# Nanobody changes against a Gfo/Idh/MocA family protein

The target is a Gfo/Idh/MocA family protein from Rhodoferax sp.

Target sequence: MAIALGIIGAGNIFPAYLRTLKRSRLFRIVGVADAVPAAAQKRAEEFGLPFMTVEQLLASDASIVLNLTPPQAHHTTGLQVLNAGKHFFTEKPLAATFAQGKELVALAKRKKLRIGCAPDTFLGAGA

Starting nanobody, numbered sequentially along its chain: QVQLQESGGGLVQPGGSLRLSCAASGTLLSFFFMGWYRQAPGKERELVASILSREHYNYAESVEGRFTISRDNVKNTLYLQMNSLKPEDTAMYYCRDFMYGSWGQGTQVTVSS

All structures and shifts in binding described here are computed, and none comes from an experiment.

## Around the target's R114

The nanobody's F32, in CDR1, rests against target K112 and makes a backbone hydrogen bond to R114. What does F32H do?

Prediction: This candidate is predicted to bind far worse than the starting design and cannot be placed reliably. Histidine may be too polar to replace the phenyl ring.

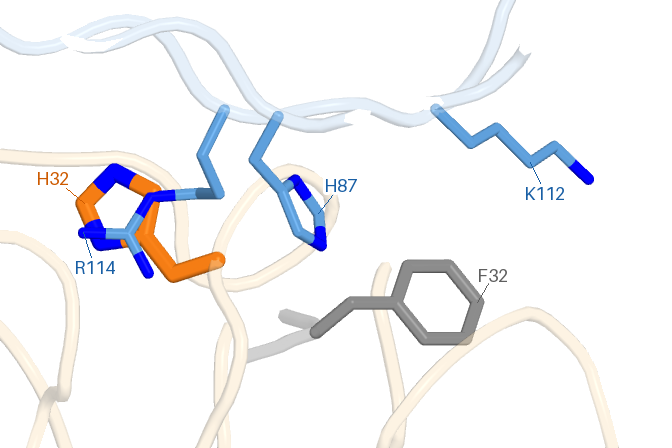
F32H near target H87, K112 and R114, with the old side chain gray, the new one orange and the target blue. Dashes in these pictures mark polar contacts in a single prediction; a bond that most other predictions lack is treated as absent in the text.

Also in CDR1, S30 only grazes target K112, L113 and R114. How does S30A fare?

Prediction: Predicted affinity is much lower, with no dependable pose. Such light contacts do not explain this, though the serine hydroxyl might support the loop's shape.

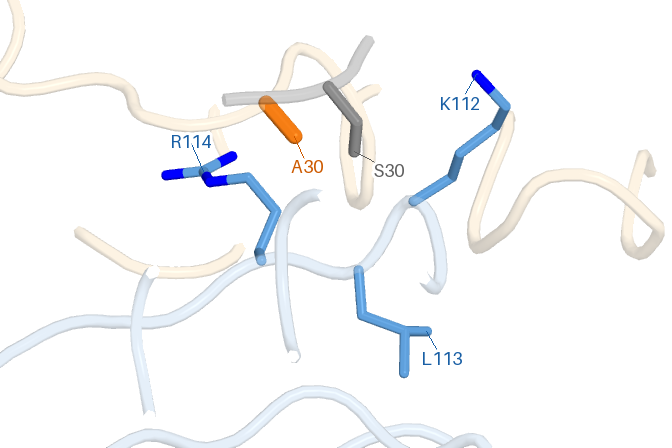
S30A beside target K112, L113 and R114.

M99 in CDR3 lies against target I64, F89, R114, I115 and G116. What happens with M99Q?

Prediction: The candidate is predicted to bind far worse, and its position is uncertain. Glutamine is similar in length, but its amide probably suits this largely nonpolar patch poorly.

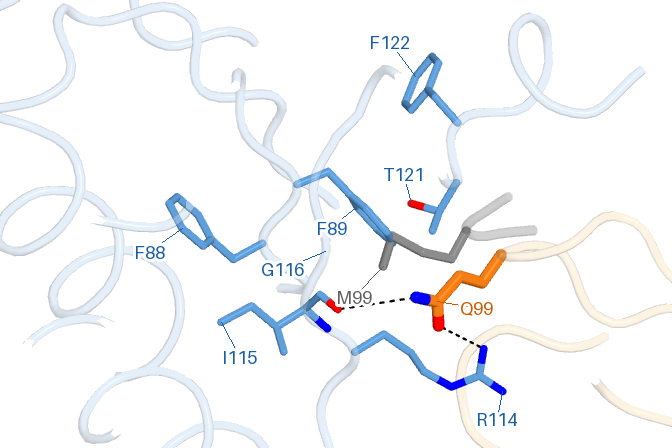
M99Q with target F89, R114, I115 and G116.

## CDR2 and CDR3 contacts

R54 in CDR2 holds its positive charge close to that of target K112. What is the effect of R54N?

Prediction: It is predicted to bind better and becomes the current lead. N54 settles against K112, so relief of charge repulsion is the likely reason. CDR1 also adjusts: L28 trades target R114 for I115, F31 gains K109 and K112, and F32 loses its K112 contact and its bond to R114.

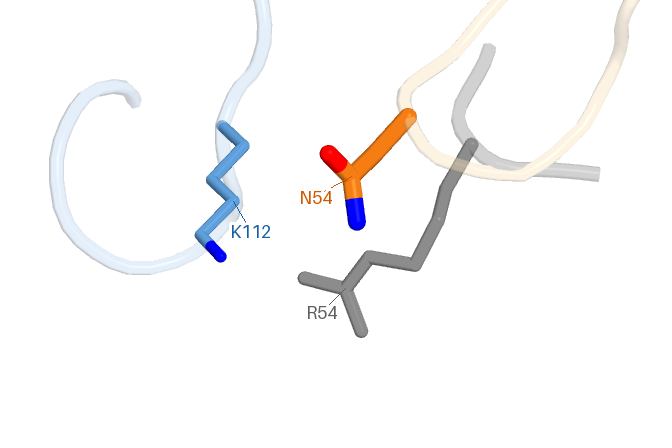
R54N next to target K112.

Y100 in CDR3 touches target F89, G116 and D120, hydrogen-bonds to the backbone of C117 and pairs its own backbone with G124's. What does Y100D do?

Prediction: Against the current lead, predicted affinity is far lower, and no clear pose emerges. Aspartate removes the ring and may bring a negative charge too near D120.

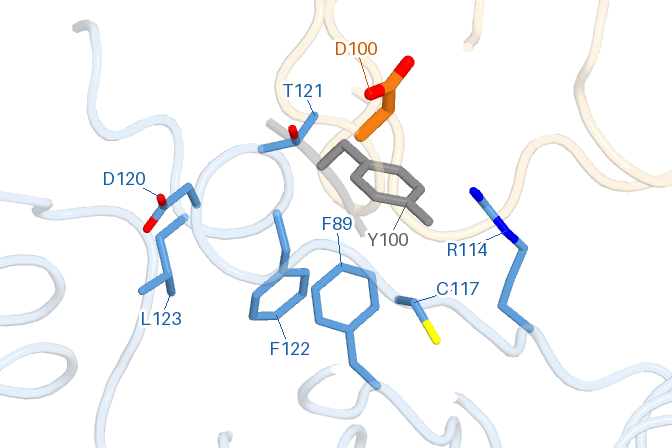
Y100D among target F89, C117, D120 and T121.

What about Y100F, which keeps the ring that meets target F89 but drops the hydroxyl?

Prediction: This too is predicted to bind far worse, with no reliable placement. A ring alone seems insufficient, which points to the hydroxyl's bond with the target's C117 backbone.

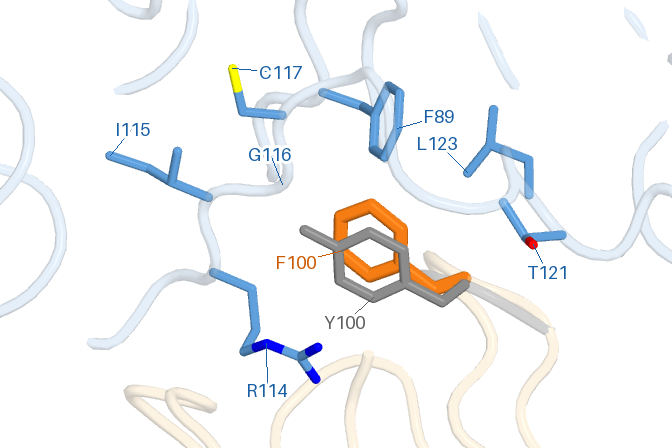
Y100F with target F89, G116 and C117.

L52 in CDR2 leans on target I3 and has a backbone hydrogen bond with H87. How does L52F compare?

Prediction: Predicted affinity is much lower, and the arrangement is unresolved. Phenylalanine is also hydrophobic, so its size or flat shape may be the obstacle.

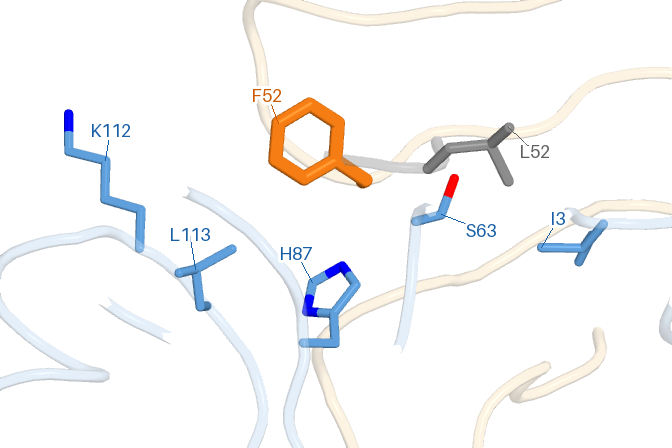
L52F near target I3, S63 and H87.

## The nonpolar side chains of CDR1 and CDR2

F33 in CDR1 sits against target I3, F27, I64 and H87. What follows from F33G?

Prediction: The candidate is predicted to bind far worse and has no trustworthy pose. Glycine presumably leaves this hydrophobic surface uncovered and loosens the loop.

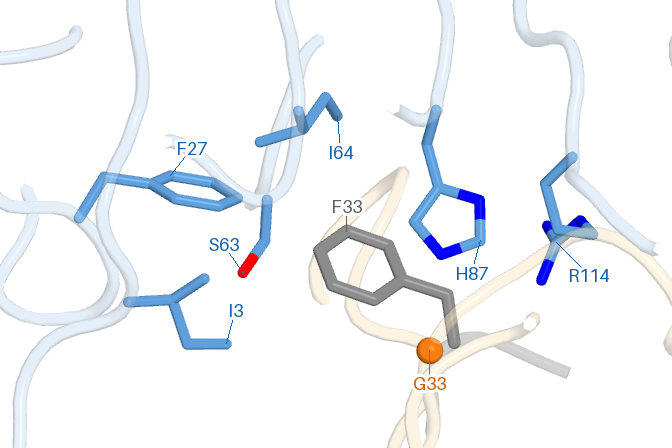
F33G with target I3, F27, I64 and H87.

In the current lead, L29 of CDR1 touches target R114. What does L29E bring?

Prediction: Much lower predicted affinity, without a settled pose. Glutamate could in principle pair with arginine, but leucine's nonpolar shape appears to matter more.

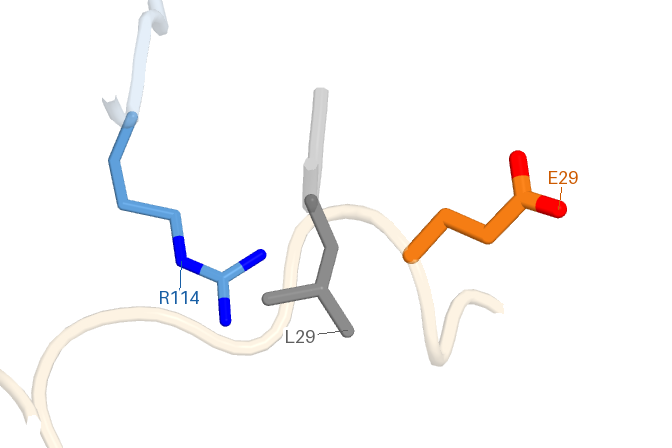
L29E beside target R114.

Returning to L52, the neighbour of target I3 and H87, what does L52T do?

Prediction: It is predicted to bind far worse, and its placement is doubtful. With both a larger ring and a smaller, polar side chain disfavored, the site seems to need leucine's size and shape.

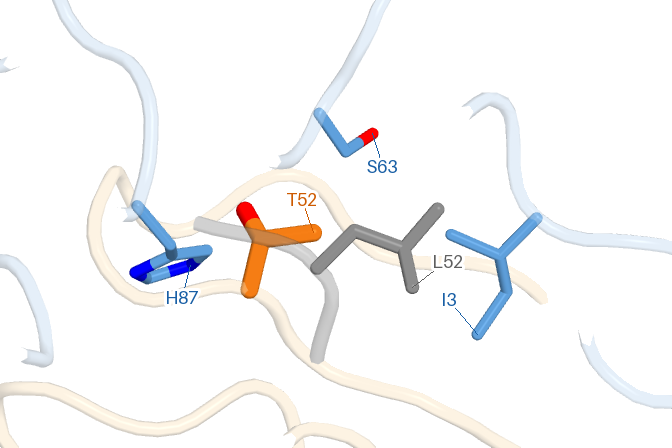
L52T near target I3, S63 and H87.

F33Y adds a hydroxyl to the ring lying against target I3, F27, I64 and H87. What is the result?

Prediction: Predicted affinity is far lower, with no convincing pose. The hydroxyl may crowd the site or be buried without a partner. Taken with F33G, this suggests a need for a wholly nonpolar ring.

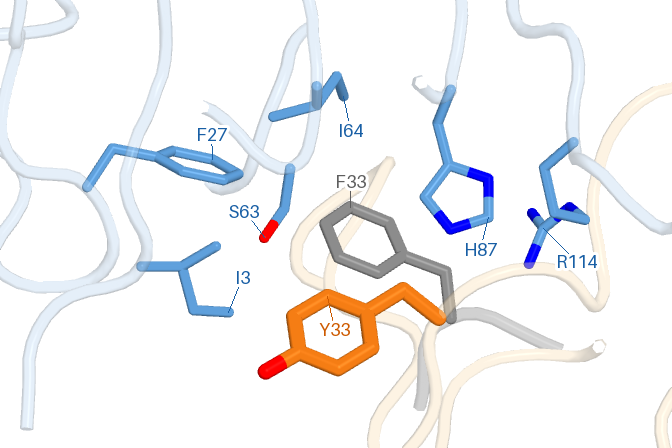
F33Y with target I3, F27, I64 and H87.

F31 in CDR1 lies along target K109 and K112, with a backbone hydrogen bond to R114. How does F31D fare?

Prediction: This candidate is predicted to bind far worse and cannot be positioned with confidence. The lysines might seem to invite an acid, but the ring's contact with their hydrocarbon stems may be worth more.

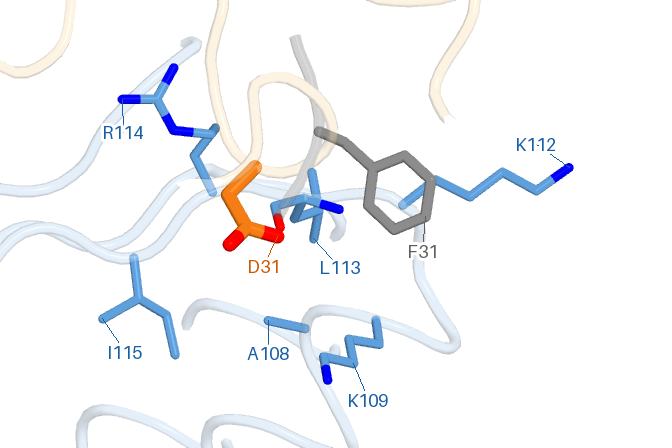
F31D near target K109, K112 and R114.

## CDR3 and the neighbouring loops

F98 in CDR3 contacts target I3 and L26. What happens with F98I?

Prediction: Predicted affinity is higher, and this candidate, which retains R54N, becomes the current lead. I98 keeps only L26, and the nanobody shifts on the target. Its L29 gains target L94, and F32 gains I64 and H87, while L28 leaves I115 and F31 leaves K109 and K112. The smaller side chain may let CDR1 settle onto more hydrophobic surface.

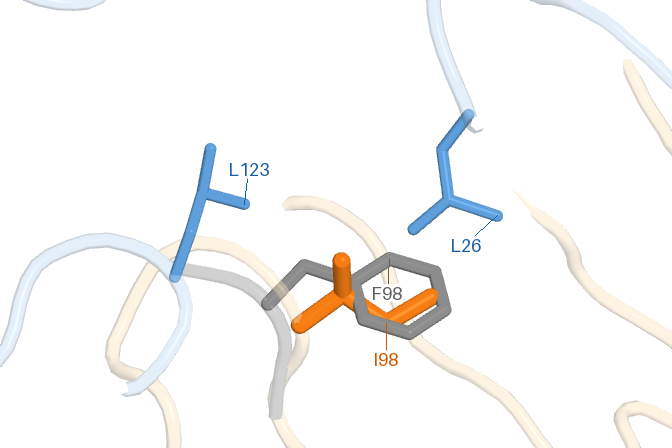
F98I with target L26 and L123, the earlier binder overlaid on the new pose.

The nanobody's L29 now nestles against target L94, I115 and G116. What does L29I do?

Prediction: It is predicted to bind far worse than the current lead, with no reliable pose. Isoleucine is just as nonpolar but branches closer to the backbone, so shape probably matters here, as L29E also suggested.

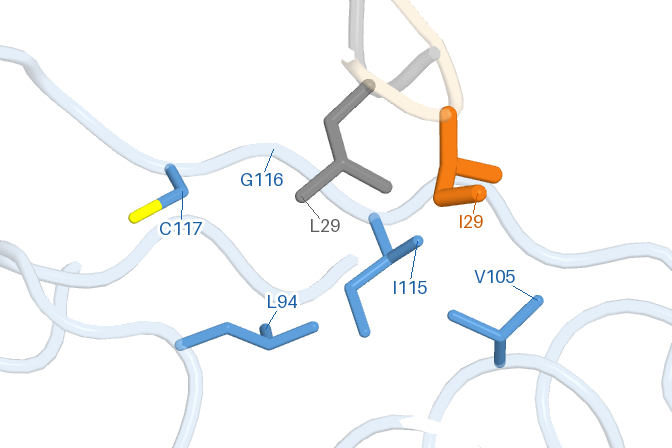
L29I among target L94, V105, I115 and G116.

G101 in CDR3 just brushes target T121, L123 and G124. How does G101R compare?

Prediction: Predicted affinity is much lower, and the pose is uncertain. Arginine may lack room beside this target loop, or CDR3 may need glycine's backbone freedom.

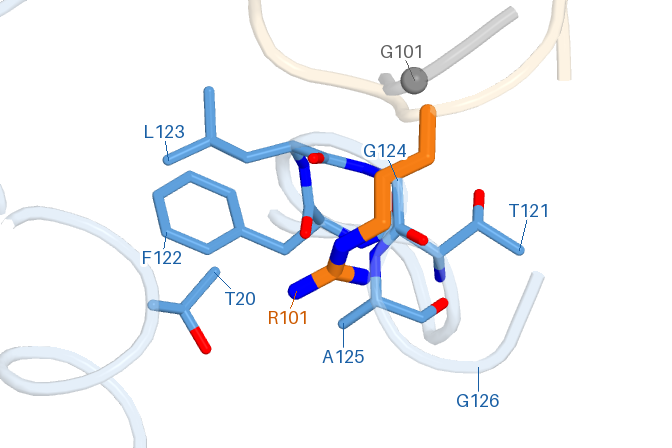
G101R beside target T121, L123 and G124.

I98 in CDR3 rests on target L26. What is the effect of I98P?

Prediction: The candidate is predicted to bind far worse and finds no dependable placement. Unlike isoleucine or phenylalanine, proline restricts the backbone and lacks an amide hydrogen, which could distort CDR3.

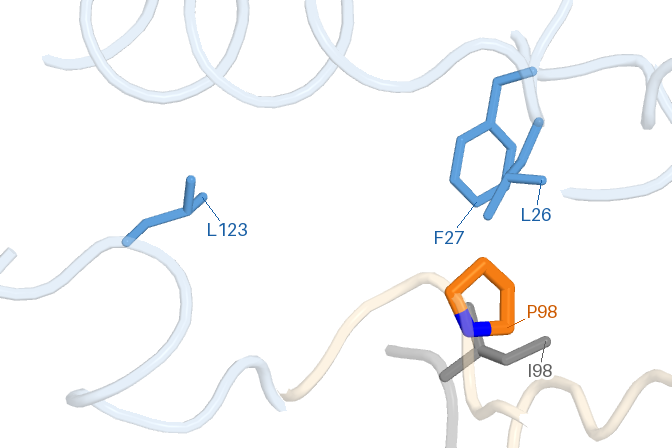
I98P near target L26, F27 and L123.

Y59 in CDR2 has only a faint contact with target M1. What does Y59A do?

Prediction: Predicted affinity is far lower. A59 makes no lasting target contact, and the nanobody moves. Its F32 loses target H87 and F88, F33 exchanges I3 for I64 and F89, and M99 gains Y17. The faint original contact cannot explain this, but the tyrosine may brace the nanobody itself.

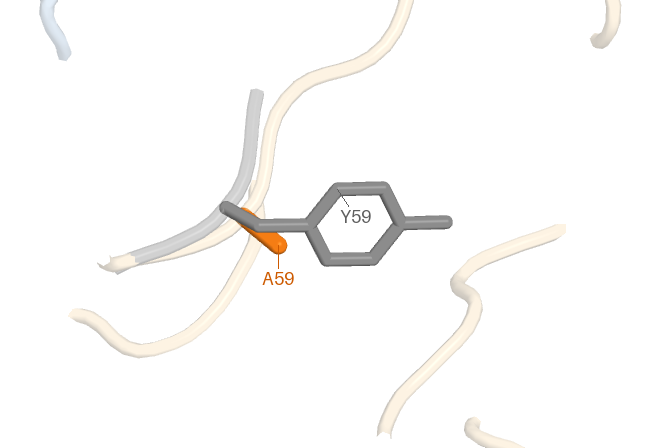
Y59A, with the earlier binder overlaid on the new pose and no target residue close enough to draw.

## The interface as a whole

The best design carries R54N and F98I. It is predicted to bind better than the starting nanobody, and its modelled interface is moderately confident.

Its sequence: QVQLQESGGGLVQPGGSLRLSCAASGTLLSFFFMGWYRQAPGKERELVASILSNEHYNYAESVEGRFTISRDNVKNTLYLQMNSLKPEDTAMYYCRDIMYGSWGQGTQVTVSS

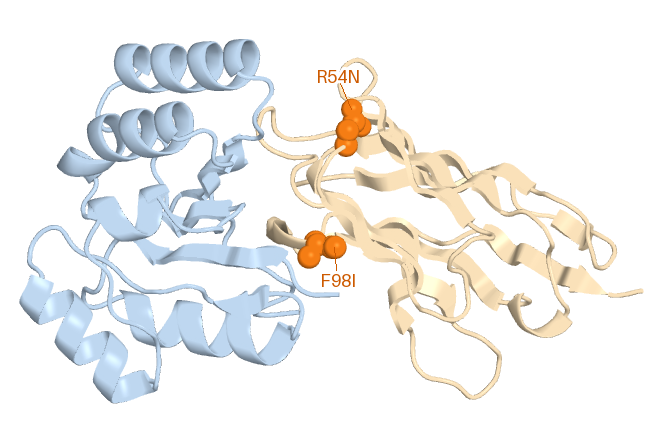
The whole complex, with the target pale blue, the nanobody pale orange and the changed side chains as orange spheres.

The predictions favor close-fitting nonpolar side chains over the target's strands. The nanobody's F32 covers the surface around target I64, H87, F89 and I115, while F33 meets I3 and F27. Leucine suits both position 29, against target L94 and I115, and position 52, against I64 and H87. M99 lies on target F27, F89 and F122, and Y100 appears to need both its ring and its hydroxyl, which reaches the C117 backbone.

They also favor neutral asparagine over arginine at nanobody position 54, and isoleucine over phenylalanine or proline at 98, beside target L26. The changes to avoid are acids at nanobody positions 29, 31 and 100, polar replacements at 32, 33, 52 and 99, and even similar-looking swaps such as L29I and Y100F. The nanobody's S30, Y59 and G101 are best kept too, since light contact with the target does not make a position free to change.